# Shaping a minibinder against the Poxa3b laccase small subunit

Our target was the small subunit of the Poxa3b laccase from Marasmiineae: MLFRSLFSLACISAALANPLHSRQTENTNDQINQIVDSLDMAIHVSIPNIITLQANHNASDDTIGPEIADLVTAFNSTANDLNDTPISAGSNTTRPRNDDIVVTFTTALSLTTTGISGLTDDMVPGLTGMFAPLDEAIAASIAALNRTLPGSGTLTHIMMLDARQFLADEGMTESLAALGF

Our starting point was this 72-residue minibinder: ESYAERLLRKAREYIELARADDGITERSLSYKASARHLLRLAERFVEIGDLSPEAFDEVRQQYLEHFGVDIQ

Structure prediction before any mutation:
Amino acid sequence: MLFRSLFSLACISAALANPLHSRQTENTNDQINQIVDSLDMAIHVSIPNIITLQANHNASDDTIGPEIADLVTAFNSTANDLNDTPISAGSNTTRPRNDDIVVTFTTALSLTTTGISGLTDDMVPGLTGMFAPLDEAIAASIAALNRTLPGSGTLTHIMMLDARQFLADEGMTESLAALGF
Amino acid sequence: ESYAERLLRKAREYIELARADDGITERSLSYKASARHLLRLAERFVEIGDLSPEAFDEVRQQYLEHFGVDIQ
């Protein structure tokens, strides 16, 4: 998998594959922005539900589980849709700009990481099992955004600095790695 | 428009989304939380001189007026 890419680093520069995938580069930021906006909307449904369940002392495997599953679905759908989107030429002048997309994505991810931070194994005995697939889905979304909007990873990393400790406390090791922590 | 000014523009968007949701639902409170997050980040840029205090205070005041609490 990575073996071929790593060992042909110099060959990739001269290799014939470079021009094949760039047969045309278009600004697909509209598509990327719609995908990220859909994720943001889904998070602004599920996270308030999780917070409300906690505040009402109703957090349990049966009540939290479906909300976490919905988050997993939203992040996996985002990753899949981004991976199906042509790599964007991007824009720093025409809206949606590269940074507009990153601000939305990282704000939604920060809400997710802080919104689940109050959950405990005492309340939700299955919590660790719920967070594992969420971690994978988040990491997949980060990787897909980095691929589809080249160069976005630097700002994503910077904007998520404040969330680093929440992710670590939540055991989100795949997400930490995807953010470059 | 600088990066810090984009943070402010997105924060205003979240404030307006909370207003459109009548400001009393859990969904509206989540938009409040997202706006607060962005304003706290933007405040760091005011502190280092990369964002106008006036521009920041305009949006911070909108947040305070709508939600009745400061971003602290």

The site was largely helical. One stretch of the target ran from D37 and D40 through H44 to P48, I51 and T52. A second carried D99, D100, V103, T104, T107, S110 and L111, with R95 and R97 on a nearby loop, and a third contributed L155 and M159. The binder met this surface mainly with its first two helices.

Every structure and outcome here was a computed prediction, and none was tested at the bench. Each mutant was built on, and compared with, the best design up to that point, which I will call the reference.

## 1. L64I

The first substitution, L64I, was predicted to strengthen binding. Position 64 sat in the binder's third helix, and neither leucine nor isoleucine kept up any contact with the target. Moving the branch of a side chain can alter packing within a fold, but the interface offered no explanation for this gain. The mutant became the reference.

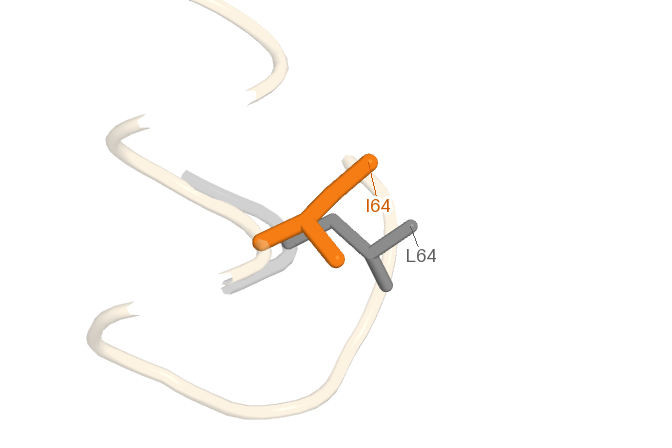
The L64I substitution, with the old side chain in gray and the new one in orange; target residues, blue in these close-ups, are too distant to appear here. Each close-up shows one of several predicted models, with close polar atoms joined by dashes; only those that persist from model to model count as bonds in the text.

## 2. Y3E

Y3E was expected to hurt badly. Near the start of the first helix, the binder's tyrosine had rested against L155 and M159 of the target, and with glutamate there, no reliable binding arrangement emerged. A charged carboxylate is a poor partner for greasy side chains, so the likely cost was the loss of an aromatic cover for that patch. We kept Y3.

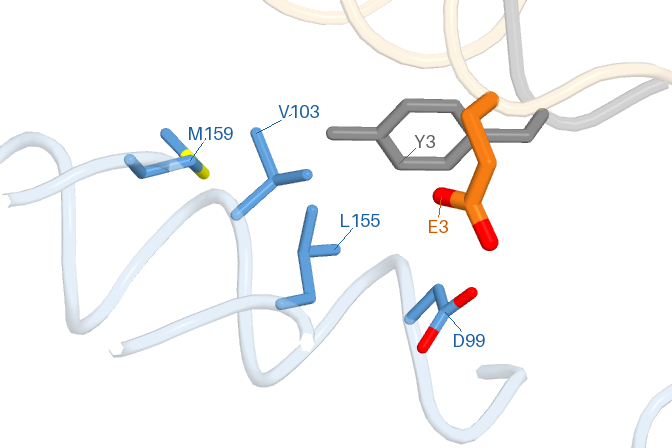
Y3E beside target residues D99, V103, L155 and M159.

## 3. E26L

With E26L, predicted binding weakened sharply. The glutamate, in the binder's second helix, had lain against the target's P48 and T52, whereas the leucine mutant could not be placed with confidence. Leucine might seem a natural neighbor for a proline ring, and the contacts did not reveal why it fared so poorly. The reference stayed as it was.

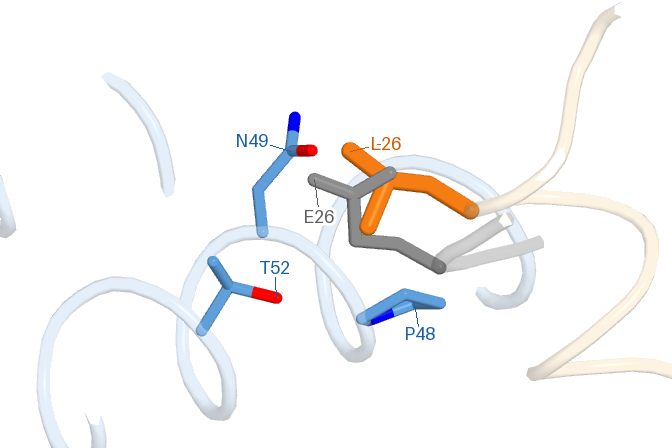
E26L with the target's P48, N49 and T52.

## 4. Y14R

Y14R was predicted to weaken binding greatly. From the first helix, the binder's tyrosine had donated a hydrogen bond to the target's D40 while packing against that residue, H44 and T107. Arginine could in principle pair with an aspartate, yet the mutant found no convincing position on the target. Presumably a flexible, charged chain could not replace a flat ring that both filled the space and presented a hydroxyl. Tyrosine remained.

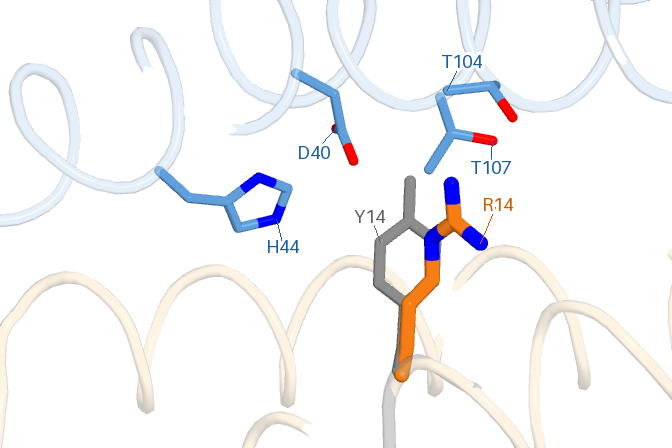
Y14R laid onto the reference pose, among target residues D40, H44, T104 and T107.

## 5. R9Q/E26Y

The pair R9Q/E26Y was expected to hurt. In the first helix, the binder's R9 had formed a salt bridge with the target's D100 and leaned on R95, despite the nearby positive charges of R95 and R97. Glutamine relieved that repulsion and hydrogen-bonded to R95, but gave up the salt bridge. In the second helix, Y26 retained the contacts with the target's P48 and T52 and added I51. The binder's E1 also no longer sat near the like-charged D100.

The lost salt bridge may have outweighed these apparent gains, although either substitution could have been responsible. Neither was kept.

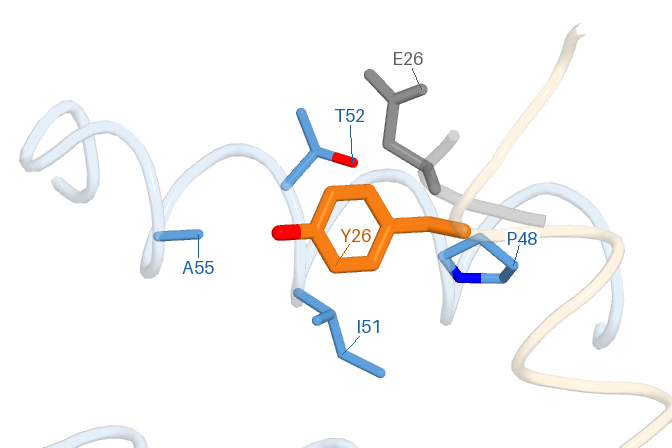
The E26Y substitution near target residues P48, I51, T52 and A55.

## 6. K10T/H37N

For K10T/H37N, the prediction was much weaker binding. The binder's K10, in the first helix, had stretched across the target's V103 and T104 and hydrogen-bonded to the latter. H37, in the second helix, had only grazed T107 and S110. The mutant yielded no dependable complex. Threonine lacks the reach of lysine, which makes position 10 a plausible culprit, but the asparagine could also have contributed. We dropped both.

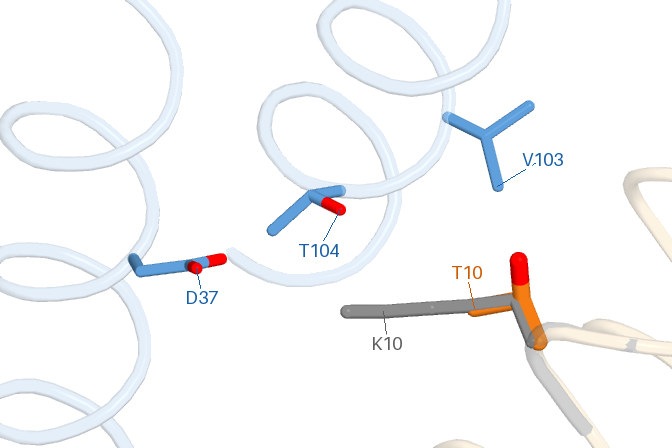
K10T superimposed on the reference pose, with the target's D37, V103 and T104.

## 7. S34D

A large loss of binding was predicted for S34D. This serine in the binder's second helix had made a hydrogen bond to the target's H44, and with aspartate the docking became uncertain. Aspartate can bond to histidine too, but it is larger and costly to shield from water, and here it would have brought negative charge toward the target's D40. The small, neutral hydroxyl seemed the better fit, and it stayed.

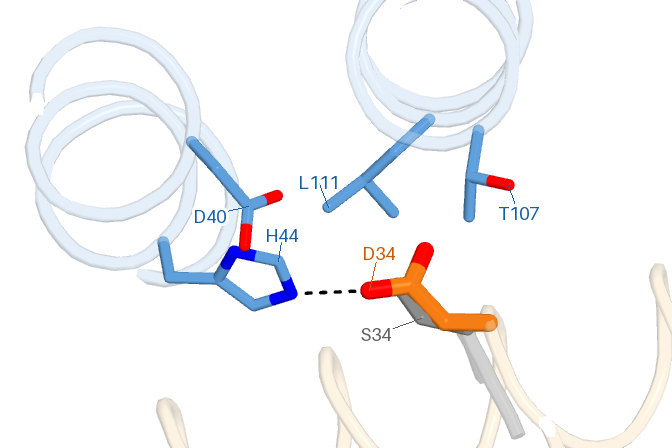
S34D in the neighborhood of target residues D40, H44, T107 and L111.

## 8. K10V/H37Q

K10V/H37Q was expected to hurt severely. Once again, no trustworthy pose replaced the one in which the binder's K10 lay over the target's V103 and T104 while H37 brushed T107 and S110. Valine is nonpolar, but it is short and its side chain cannot hydrogen-bond to T104. Both double mutants had shortened position 10 and also removed the ring at position 37, so the two effects could not be separated. The reference was unchanged.

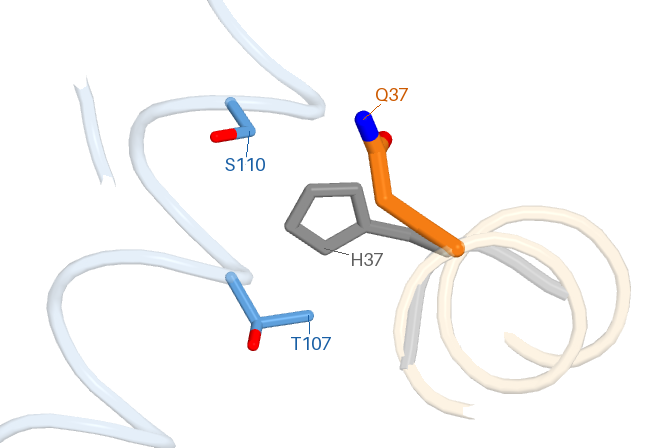
H37Q placed on the reference pose, next to the target's T107 and S110.

## 9. L41F

L41F was predicted to strengthen binding. The leucine, in the binder's second helix, had scarcely reached the target's M159. Phenylalanine settled against both M159 and I158, and the binder's E1 lost its close approach to the like-charged D100. The larger ring probably closed a gap over a hydrophobic patch, where methionine makes a good partner for an aromatic face. We carried F41 forward alongside I64.

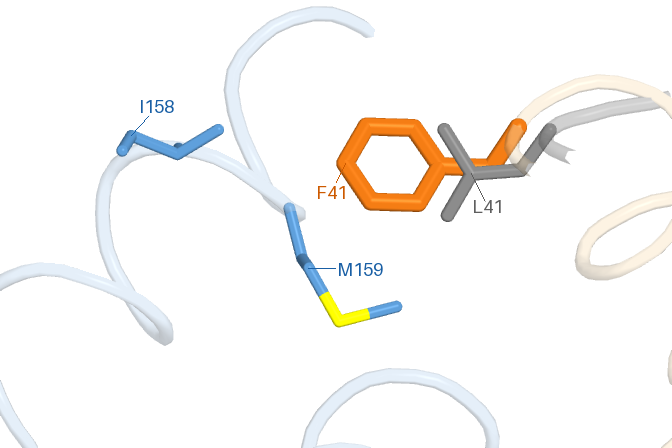
L41F facing I158 and M159 of the target.

## 10. A33S

The small step of A33S was expected to hurt. Before and after, this position in the binder's second helix made only glancing contact with the target's L111, so the contacts did not account for the difference. Serine is less favorable in a helix than alanine, and its hydroxyl has little to gain beside a leucine; either might have mattered. Alanine was retained.

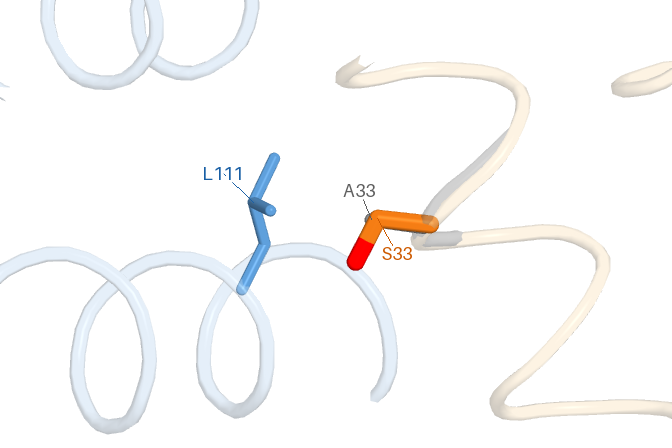
A33S near the target's L111, with the old binder laid onto the new pose.

## 11. Y31F/F45K

Together, Y31F/F45K were expected to help. Both sat in the binder's second helix. F31 packed against the target's H44 just as tyrosine had, suggesting that the ring sufficed without its hydroxyl. Position 45 had no lasting contact with the target as either phenylalanine or lysine. Elsewhere, the binder's R6 gained packing against the target's D100, while E1 came near that aspartate again.

These shifts gave no clear cause, and neither substitution could take the credit alone. Both entered the reference.

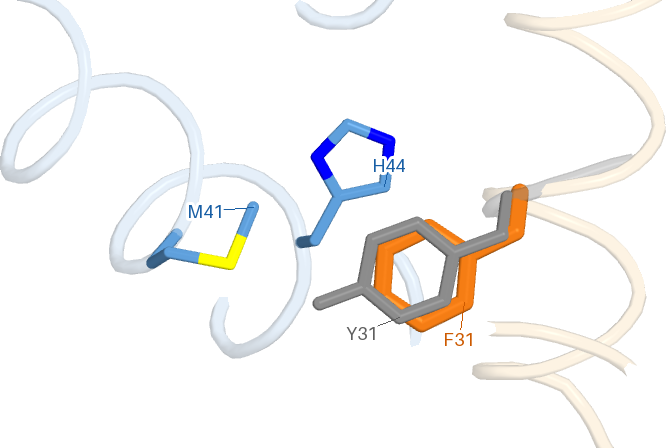
The Y31F substitution with target residues M41 and H44.

## 12. S30Y

S30Y was predicted to weaken binding drastically. By this stage, the serine in the binder's second helix was nestled against the target's P48 and L111. The tyrosine mutant had no well-defined pose, most likely because its ring needed more room than the closely apposed helices allowed. We stayed with serine.

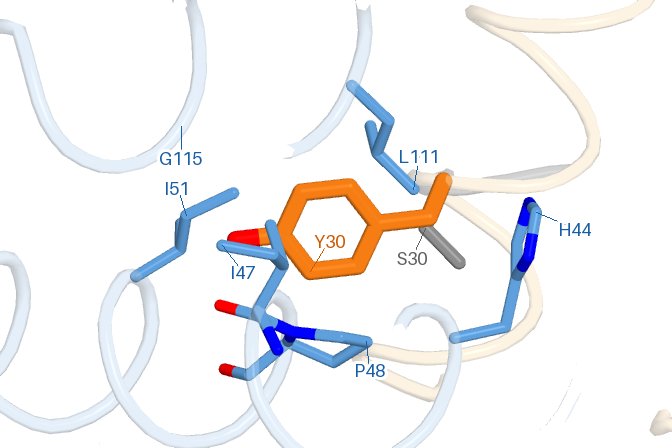
S30Y overlaid on the reference pose, amid the target's H44, I47, P48, I51, L111 and G115.

## 13. S30E

At the same position, S30E was also expected to hurt a great deal. In place of serine's contacts with the target's P48 and L111, the glutamate formed a salt bridge with R164, but the binder had adopted a different pose. A new salt bridge was therefore no sign of progress. Taken with tyrosine, this suggested that the original arrangement needed a small residue at position 30, and S30 remained.

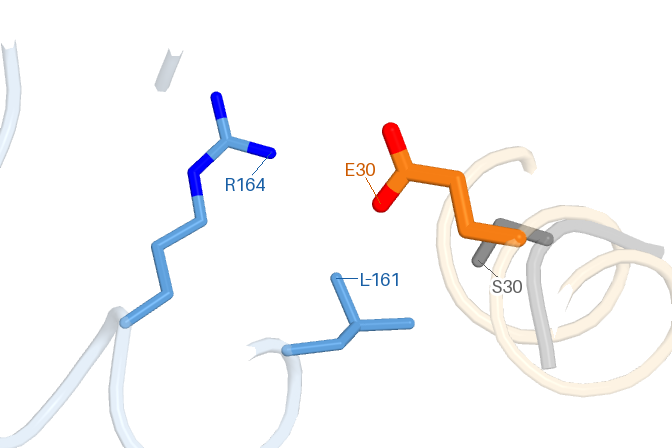
S30E by the target's L161 and R164, with the old binder laid onto the new pose.

## 14. H37F

Stronger binding was predicted for H37F. In the current reference, this histidine in the binder's second helix packed only against the target's T107. Phenylalanine preserved that contact and extended to T106, S110 and M159. Its broader, nonpolar ring appeared to suit the threonine methyl groups and the methionine, bridging neighboring target helices. Unlike the earlier amides at this position, it was tested alone, so the gain could be assigned to it. This mutant became the reference.

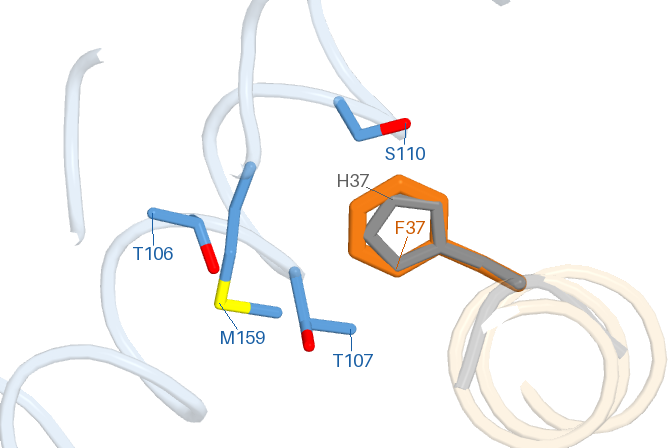
H37F against target residues T106, T107, S110 and M159.

## 15. L7Y/E26P

L7Y/E26P was predicted to leave binding about the same. In the binder's first helix, Y7 kept leucine's contact with the target's V103 and also reached M159, while R6 gained packing against D99. In the second helix, P26 touched only the target's P48, where glutamate had also met I51 and T52. A gain and a loss may have cancelled, or both substitutions may have mattered little. Evidently the charge at position 26 was dispensable in this combination. Neither substitution was adopted.

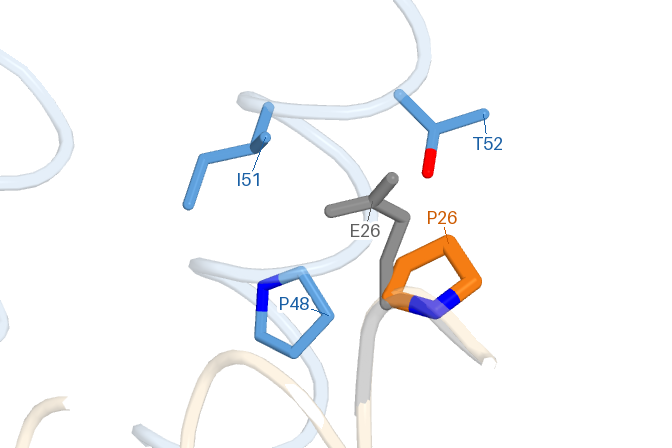
The E26P substitution alongside the target's P48, I51 and T52.

## What the target wanted

The best design overall was the reference from mutant 14, carrying Y31F/H37F/L41F/F45K/L64I. It was predicted to bind far more strongly than the starting design, with a confidently modelled interface.

Its sequence was: ESYAERLLRKAREYIELARADDGITERSLSFKASARFLLRFAERKVEIGDLSPEAFDEVRQQYIEHFGVDIQ

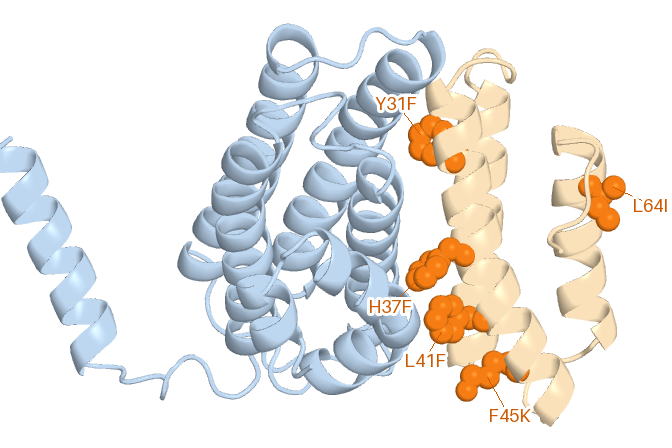
The whole final complex, with the target in pale blue, the binder in pale orange and the side chains that differ from the start as orange spheres.

Along the binder's first helix, the predictions favored tyrosine at position 3 near the target's L155, and tyrosine at 14 to pack on H44 and T107 and hydrogen-bond to D40. The binder's L7 and L38 covered the target's V103. Its R6 and R9 paired with the acidic D99 and D100 patch, E1 with R95 and R97, and K10 reached T104. The case for keeping R9 and K10 rested on double mutants.

Along the second helix, they favored large nonpolar rings at 37 and 41, toward the target's T107 and M159, and retained a ring at 31 against H44. Between these, the binder did best with small side chains: serine at 30 against the target's P48 and L111, alanine at 33, and serine at 34 bonded to H44. Glutamate at 26 was never bettered, and the I64 and K45 carried along had no steady target partner.

The predictions argued against charged replacements for the tyrosines at 3 and 14, leucine at 26, a larger side chain at 30 and an acid at 34. Above all, they favored adding hydrophobic bulk where a side chain fell just short of the target's M159, while leaving the snug positions small.